# Fitting a nanobody to a YCII-related domain

The surface this nanobody covers is made of helices, a strand and neighboring loops on a YCII-related domain-containing protein from Sphingomonadales. Every complex described here is a computed model, and every binding outcome is a prediction rather than a measurement.

Target sequence: MPSFILSLRYIAPIEAVDALLAEHVDWLKAGHEAGHLIGWGRKVPREGGIVFARGESREAVAALAGNDPFVKGGVAEVDVIEWAPTFLSTGIEGLAE

Starting nanobody sequence: EVQLLESGGGEVQPGGSLRLSCAASGFTFNNGLSSWYRQAPGKQREWVSIIAGGDITVYAESVKGRFTISRDNAKNTLYLQMSSLRAEDTAVYYCARQEQIFTKTLRIRIKYYWGQGTLVTVKP

Backbone model:
């Protein structure tokens, strides 16, 4: 299954982002349970987030990303970046599965 | 063509109330993001309130507890109920609609549509 990085960029005040955070976390957990979202974290400085994803196609992952409450709520934009891992250290092989 | 038209501005005394309306054509206020911004004389435009999918509402700290955003999808209209108005609320208020756009590279971007604004003046 192809591998992706979702790079989120906040485009609204942080207060608006924080107001949608609980819904965003629910979306992350649901995607993880479904096997599509593998890991995620906040950018440093806090200007967005990174999500590791898997899906059948770039279009499928973009549709999933479009349902993110941050994106639906208009507080973040997202780039869907397909990558083909060349090397993964022991313990993180799941990024390529 | 998308068009947004604000109304309901005017003069009011401190502590008073106003209800702003934003009529839309060319799209519907359903699951999309809609917002109110304001611009006081000599200041930059600032975010006031957002209503998003699932009727999630968010307010700037300066208006929280005093302003209420809502929408009526049957009338295709966005509202801002303002109460306990203060002199610092004097501004031109703008309605904005934000839509997701998938670019050619399948990036998700947000396009803004703006109204012409309606003036709210809170007299001393």
């Amino acid at each position: 299954m192809p591998s992706f990085i979702l790079s989120l960029r906040y485009i609204a005040p942080i207060e608006a982002v924080d107001a949608l955070l609980a819904e965003h976390v629910d979306w992350l957990k649901a995607g993880h349970e479904a096997g599509h979202l593998i890991g995620w974290g906040r950018k440093v400085p806090r200007e967005g987030g990174i999500v590791f994803a898997r899906g059948e196609s770039r279009e499928a992952v973009a549709a999933l990303a479009g349902n993110d409450p941050f994106v639906k709520g208009g507080v973040a934009e997202v780039d869907v970046i397909e990558w083909a891992p060349t090397f993964l250290s022991t313990g993180i092989e799941g990024l390529a599965e | 063509e998308v068009q947004l038209l604000e109304s309901g501005g005017g003069e009011v005394q401190p502590g008073g109330s106003l209800r702003l309306s934003c009529a839309a054509s060319g799209f519907t206020f359903n699951n999309g993001l809609s917002s109110w911004y304001r611009q006081a004389p000599g200041k930059q435009r600032e975010w006031v309130s957002i209503i998003a999918g699932g009727d999630i509402t968010v307010y700037a700290e300066s208006v929280k507890g005093r302003f209420t955003i809502s929408r009526d999808n049957a009338k295709n209209t966005l509202y801002l109920q303002m109460s306990s108005l203060r002199a610092e609320d004097t501004a031109v208020y703008y309605c904005a609609r934000q839509e997701q756009i998938f670019t050619k590279t399948l990036r998700i971007r947000i396009k803004y549509y703006w109204g012409q604004g309606t003036l709210v003046t809170v007299k001393p």

Residues are numbered sequentially along each chain, without an antibody numbering scheme. Each design makes one or two substitutions in the binder and is compared with the baseline, the best design up to that point.

## The binder's CDR loops

Design 1. If the starting binder acquires A52H in CDR2 and L106R in CDR3, which way does binding move?

Prediction: Downward, most likely. A small side chain becomes a polar ring, and a hydrophobic one becomes positively charged. Neither binder has a reliable placement on the target, so contacts cannot explain the decline.

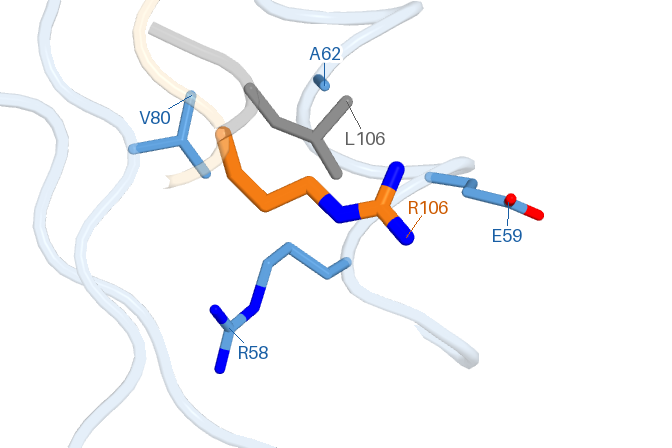
L106R, with the old side chain in gray, the new one in orange, and target R58, E59, A62 and V80 in blue. These views use one predicted model apiece and draw its polar contacts as dashes; the discussion ignores those that don't recur across predictions.

Design 2. Would a variant with L33R in CDR1 and R107Y in CDR3 beat the baseline at binding?

Prediction: Probably not; it falls short. CDR1 gains a positive charge while CDR3 trades one for an aromatic ring. The binding mode remains uncertain, and so does the cause.

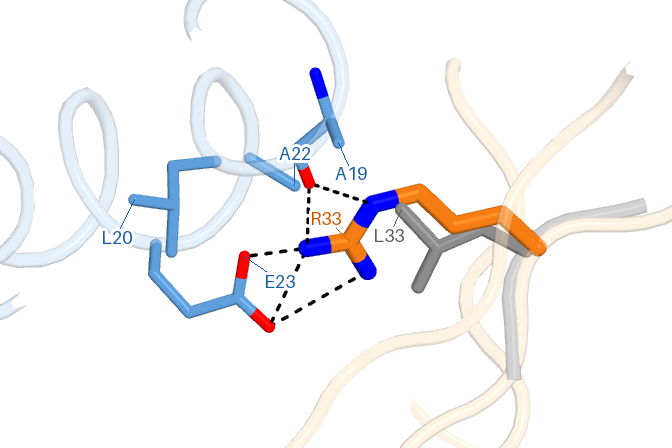
L33R near target A19, L20, A22 and E23, with the old binder laid onto the new pose.

Design 3. Suppose CDR3 carries Q100D. Does the nanobody become a poorer binder?

Prediction: Yes, a poorer one. A neutral amide gives way to a shorter, negatively charged side chain, again without a trustworthy complex to interpret. The starting binder remains the baseline.

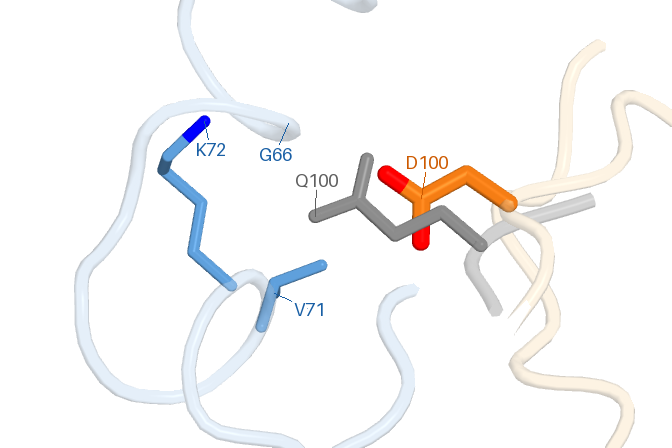
Q100D with target G66, V71 and K72.

Design 4. What do A52V and L106I do to the strength of the complex?

Prediction: They strengthen it, and this becomes the baseline. The model now settles on a defined placement, with binder V52 against target L20 and binder I106 making a backbone-to-backbone hydrogen bond with target V80.

Valine's extra methyl groups plausibly suit the target's leucine better than histidine does. Both positions change together, however, so neither earns the credit alone.

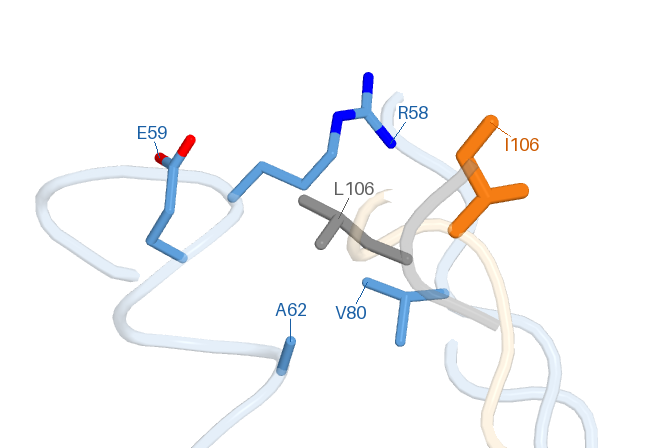
L106I with target R58, E59, A62 and V80.

## Around target I11, P13 and E77

Design 5. Do I50F in CDR2 and Y112F in CDR3 undermine what the baseline does well?

Prediction: Yes, they undermine it. In the baseline, binder I50 rests on target P13 and A16, while binder Y112 grazes target I11. The variant cannot be placed reliably. A ring at position 50 may crowd these small target residues, though the hydroxyl lost at 112 could also matter.

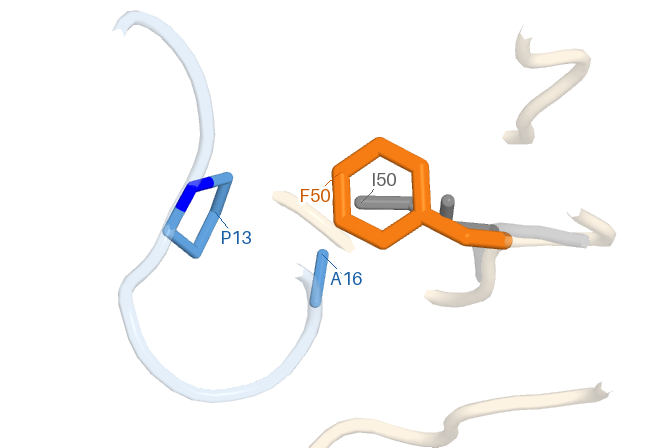
I50F with target P13 and A16.

Design 6. If R109Q and I110F go into CDR3, is the complex more or less stable?

Prediction: Much more stable, and both substitutions carry forward. Binder R109 forms salt bridges with target E77 and D79 but lies close to the like charge of target R9. Neutral Q109 gives up the bridges, avoids that repulsion and still lies against E77.

Binder F110 keeps isoleucine's packing with target I11 and E77 and its backbone hydrogen bond to E77, while also reaching target G74. Charge relief and broader packing may both help, even as binder L33 loses a backbone bond with target G73 and binder I56 loses its packing against target A19.

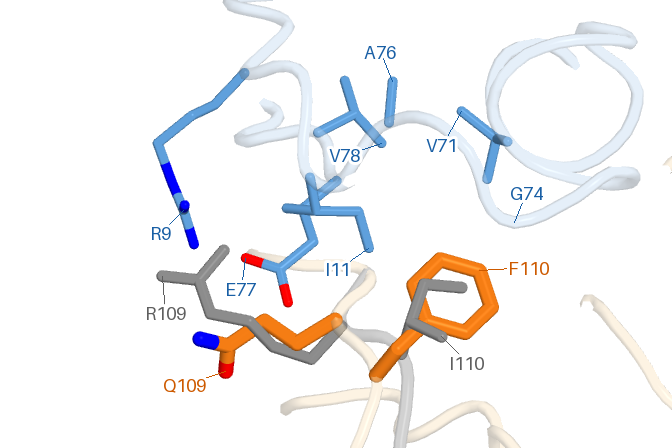
I110F and R109Q with target R9, I11, V71, G74, A76, E77 and V78.

Design 7. If the baseline takes F110I while keeping Q109, which way does binding move?

Prediction: Downward, most likely. Isoleucine retains the contacts with target I11 and E77 but no longer covers G74. This isolates a benefit of F110, probably because a flat ring can lie close against a glycine, which has no side chain in the way. F110 stays.

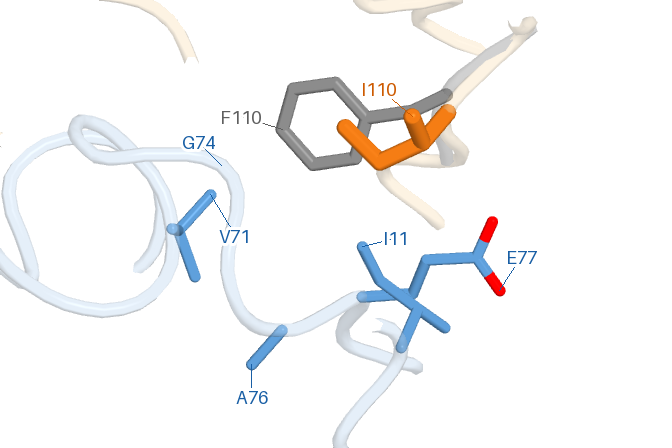
F110I with target I11, V71, G74, A76 and E77.

Design 8. Assuming the Y112E variant is built, does it bind better than the baseline?

Prediction: Probably not; it falls short. The tyrosine brushes target I11 and G74, whereas glutamate finds no lasting partner. Binder T105 also slips away from target R58, E59 and A62. The ring may offer the target's I11 a little nonpolar cover that glutamate cannot, but such light contacts leave the cause uncertain.

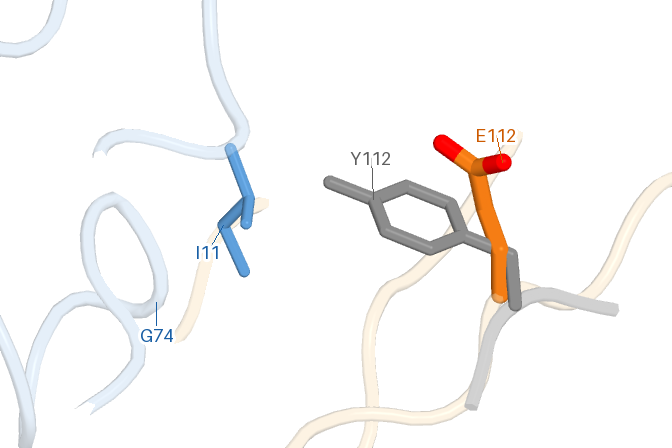
Y112E with target I11 and G74.

## CDR3 along the target strand and adjoining loop

Design 9. Suppose I50V and I108N are present. Is the nanobody a poorer binder?

Prediction: Yes, a far poorer one. In the baseline, binder I50 meets target P13, and binder I108 nestles against target V71 and V78 while pairing with the V78 backbone. The variant has no dependable placement. A polar amide between two valines is probably costly, although shortening position 50 may contribute.

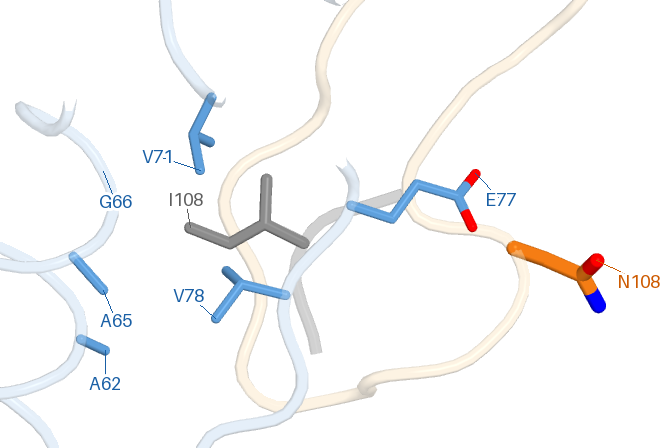
I108N near target A62, A65, G66, V71, E77 and V78, with the variant laid onto the earlier design's pose.

Design 10. What does I106G do to the strength of the complex?

Prediction: It strengthens it, and G106 joins the baseline. The contacts do not explain this gain. The backbone bond with target V80 gives way to glancing contact with V78 and V80, and binder T105 loses its packing with target R58, E59 and A62. Glycine's flexibility may let CDR3 adopt a less strained shape.

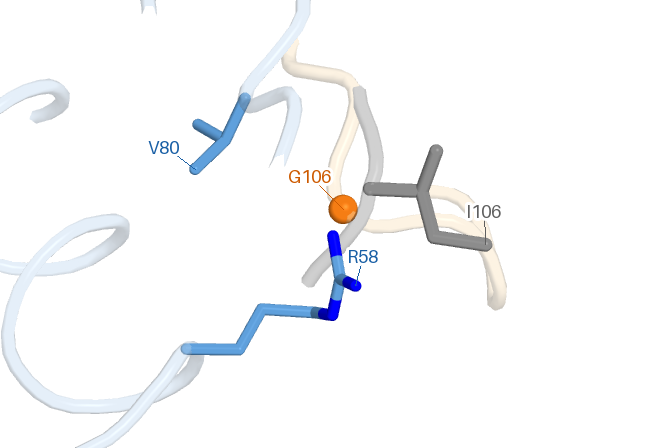
I106G with target R58 and V80.

Design 11. Do L33W and I108L undermine the baseline's hold on the target?

Prediction: Yes, severely. In the baseline, binder L33 again shares a backbone hydrogen bond with target G73 and rests on G74, while binder I108 sits against target V71 and V78. After the change, no convincing complex emerges. Tryptophan may be too bulky, or leucine's different branching may fit the valines poorly.

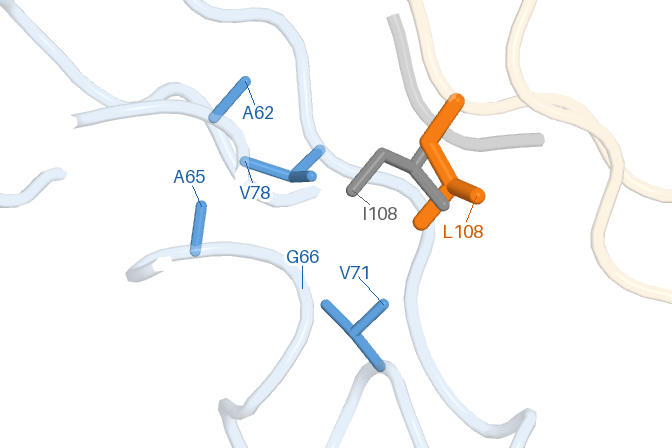
I108L with target A62, A65, G66, V71 and V78.

Design 12. With R107L and I108F in the binder, is the complex more or less stable?

Prediction: Much less stable. Binder R107 forms a salt bridge with target D79, whereas L107 only skims target V78 and D79. Binder F108 keeps isoleucine's contacts and extends to target A62 and G66, and binder V58 gains contact with target A16. The extra packing may fail to repay the lost charge pair, or the ring itself may fit awkwardly.

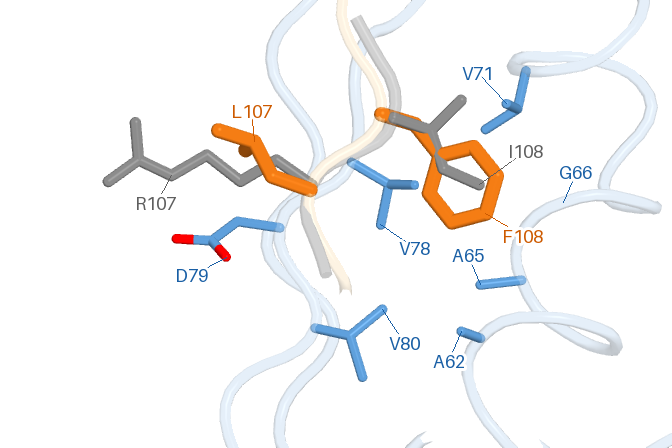
I108F and R107L with target A62, A65, G66, V71, V78, D79 and V80.

Design 13. If the baseline acquires G32P in CDR1 and F110L in CDR3, where does binding go?

Prediction: Sharply downward, most likely. Binder G32 lightly touches target K72 and G73, while P32 presses on G73. Binder L110 keeps the same partners as phenylalanine, and binder Q100 gains a hydrogen bond to the target's V71 backbone.

These contacts do not account for the drop. Proline may restrict a backbone that needs glycine's freedom, or leucine may cover the site less well than a ring.

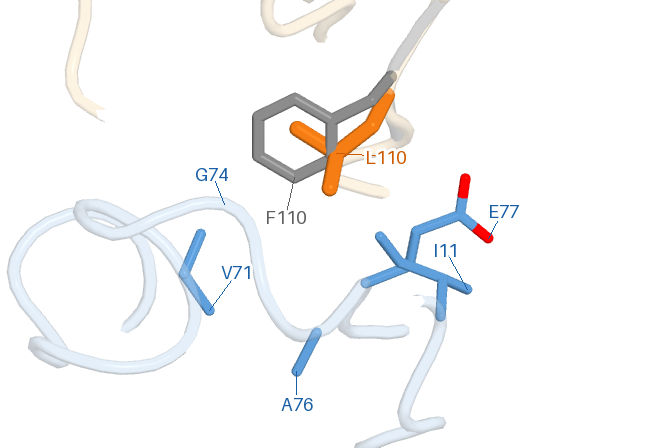
F110L with target I11, V71, G74, A76 and E77.

Design 14. Would a variant with Q98H and R107W in CDR3 outdo the baseline?

Prediction: Probably not; it falls far short. Binder Q98 lies against target G74 and hydrogen-bonds to its backbone, while binder R107 pairs with target D79. The variant's position on the target is unresolved. Tryptophan cannot form the salt bridge, and histidine may lack glutamine's reach, so either could be responsible.

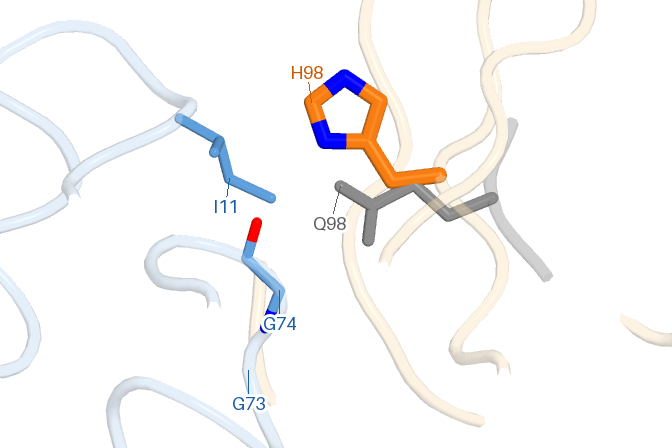
Q98H with target I11, G73 and G74.

Design 15. Suppose I108A is the only change. Does the nanobody bind less well?

Prediction: Yes, far less well. Alanine preserves the backbone bond with target V78 but loses the packing against V71 and V78. This single substitution suggests that backbone pairing is not enough without a hydrophobic side chain filling the space beside it. Design 10 remains the baseline.

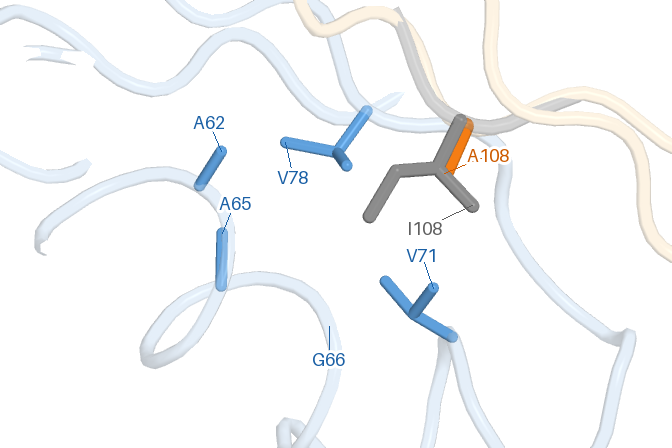
I108A with target A62, A65, G66, V71 and V78.

## Around target L20 and G73

Design 16. What do G53Y in CDR2 and Y112E in CDR3 do to the strength of the complex?

Prediction: They strengthen it, and both enter the baseline. Binder G53 scarcely reaches target L20, whereas Y53 lies against target K72 and G73. Binder Y112 by now hydrogen-bonds to the target's I11 backbone, and E112 makes no persistent contact in its place.

Since Y112E alone is unfavorable in design 8, the new ring at 53 is the likelier source of the gain. That remains an inference, because the baselines differ and G53Y is not tested alone.

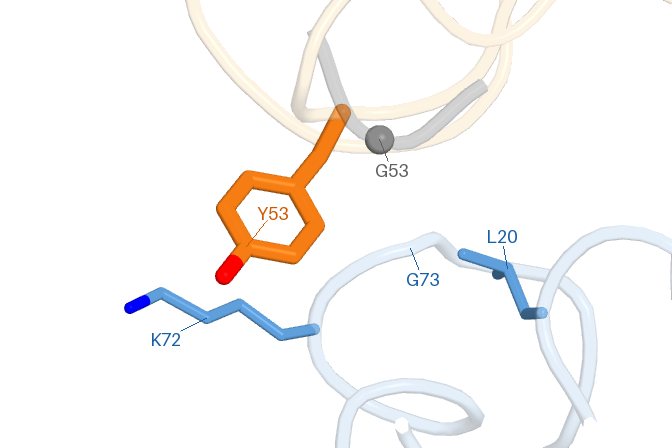
G53Y with target L20, K72 and G73.

Design 17. Do G32A and L33Y undermine what the baseline already achieves?

Prediction: Yes, by a wide margin. Binder G32 and L33 make backbone-to-backbone hydrogen bonds with target K72 and G73, respectively, and both bonds disappear. A32 merely brushes target K72, G73 and G74, while Y33 leans on target A12, G74 and V75. The added bulk plausibly pushes CDR1 out of hydrogen-bonding alignment.

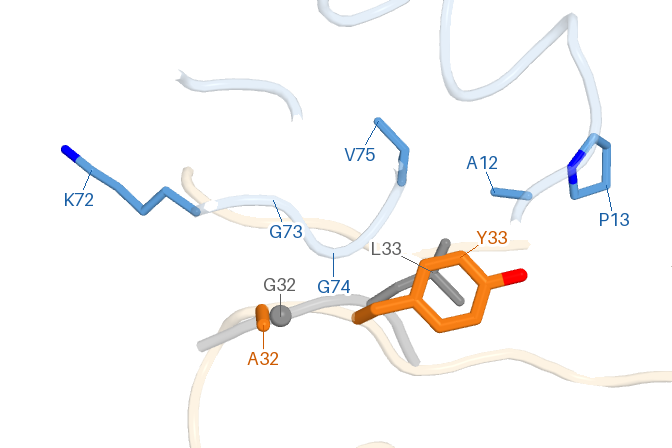
L33Y and G32A with target A12, P13, K72, G73, G74 and V75.

Design 18. If I50W and I56H go into CDR2, does the complex gain or lose stability?

Prediction: It loses a great deal. Binder I50 fits against target P13 and A16, and binder I56 has only faint contact with target A19, L20 and E23. The variant lacks a reliable placement. Crowding at position 50 would be consistent with design 5, but neither design isolates it.

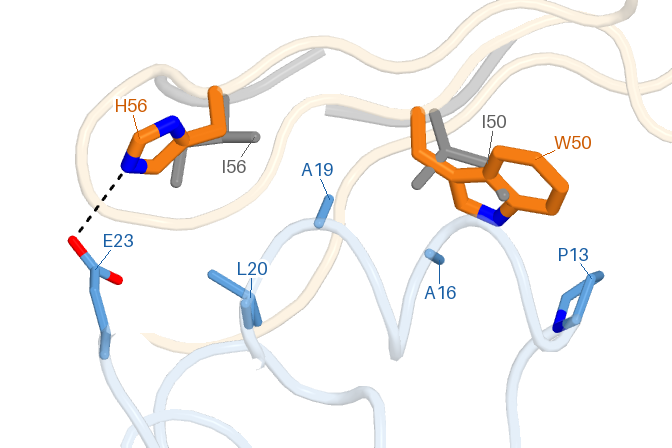
I50W and I56H with target P13, A16, A19, L20 and E23.

Design 19. If the baseline acquires V52T, which way does binding move?

Prediction: Probably nowhere; it stays about level. Threonine resembles valine in shape, keeps the contact with target L20 and adds a hydrogen bond to the target's G73 backbone. Binder I56 also settles against target A19. The new bond may only offset the cost of taking a hydroxyl out of water. The baseline keeps V52.

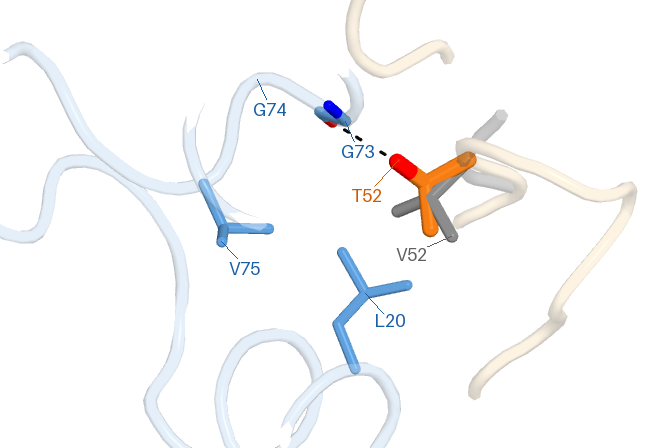
V52T with target L20, G73, G74 and V75.

## The whole interface

The best design overall is design 16, which differs from the start by A52V, G53Y, L106G, R109Q, I110F and Y112E. Its predicted binding is far better than that of the starting nanobody, and its interface is modeled with moderate confidence.

Its sequence: EVQLLESGGGEVQPGGSLRLSCAASGFTFNNGLSSWYRQAPGKQREWVSIIVYGDITVYAESVKGRFTISRDNAKNTLYLQMSSLRAEDTAVYYCARQEQIFTKTGRIQFKEYWGQGTLVTVKP

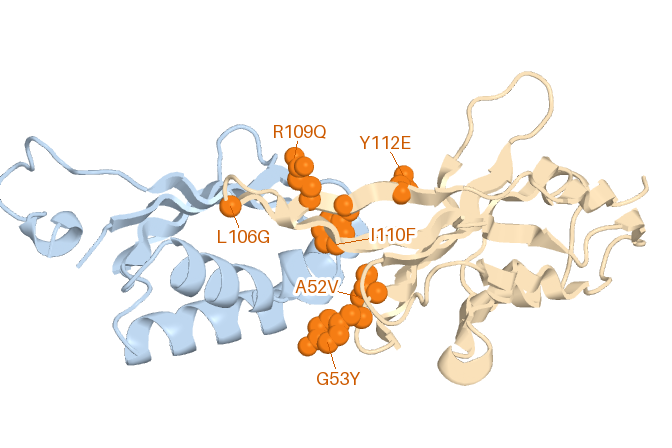
The whole final complex, with the target in pale blue, the binder in pale orange and the side chains that differ from the start as orange spheres.

The predictions favor a binder whose CDR3 runs along the target's E77 to D79 strand. Binder I108 supplies branched hydrophobic bulk against target V71 and V78, and binder F110 lays a ring over target I11 and G74. Single substitutions support both choices. Paired changes point to a positive R107 opposite target D79, a neutral Q109 near target R9, and the Q98 amide for the target's G74 backbone. At binder position 106, glycine is preferred to isoleucine.

In CDR1, the models favor G32 and L33, whose backbones pair with target K72 and G73. In CDR2, they favor medium-sized I50 on target P13 and A16, valine or threonine at 52 against target L20, and probably an aromatic Y53 over target K72 and G73. Binder V58 and framework W47 complete the patch around target E15.

The predictions argue against shrinking binder position 108, and every other replacement tried there also belongs to a much weaker design. With the caution due to paired changes, they also discourage rings at 50, extra bulk at 32 and 33, and loss of the charge at 107. Added contacts alone are a poor guide, since several designs gain them while predicted binding falls.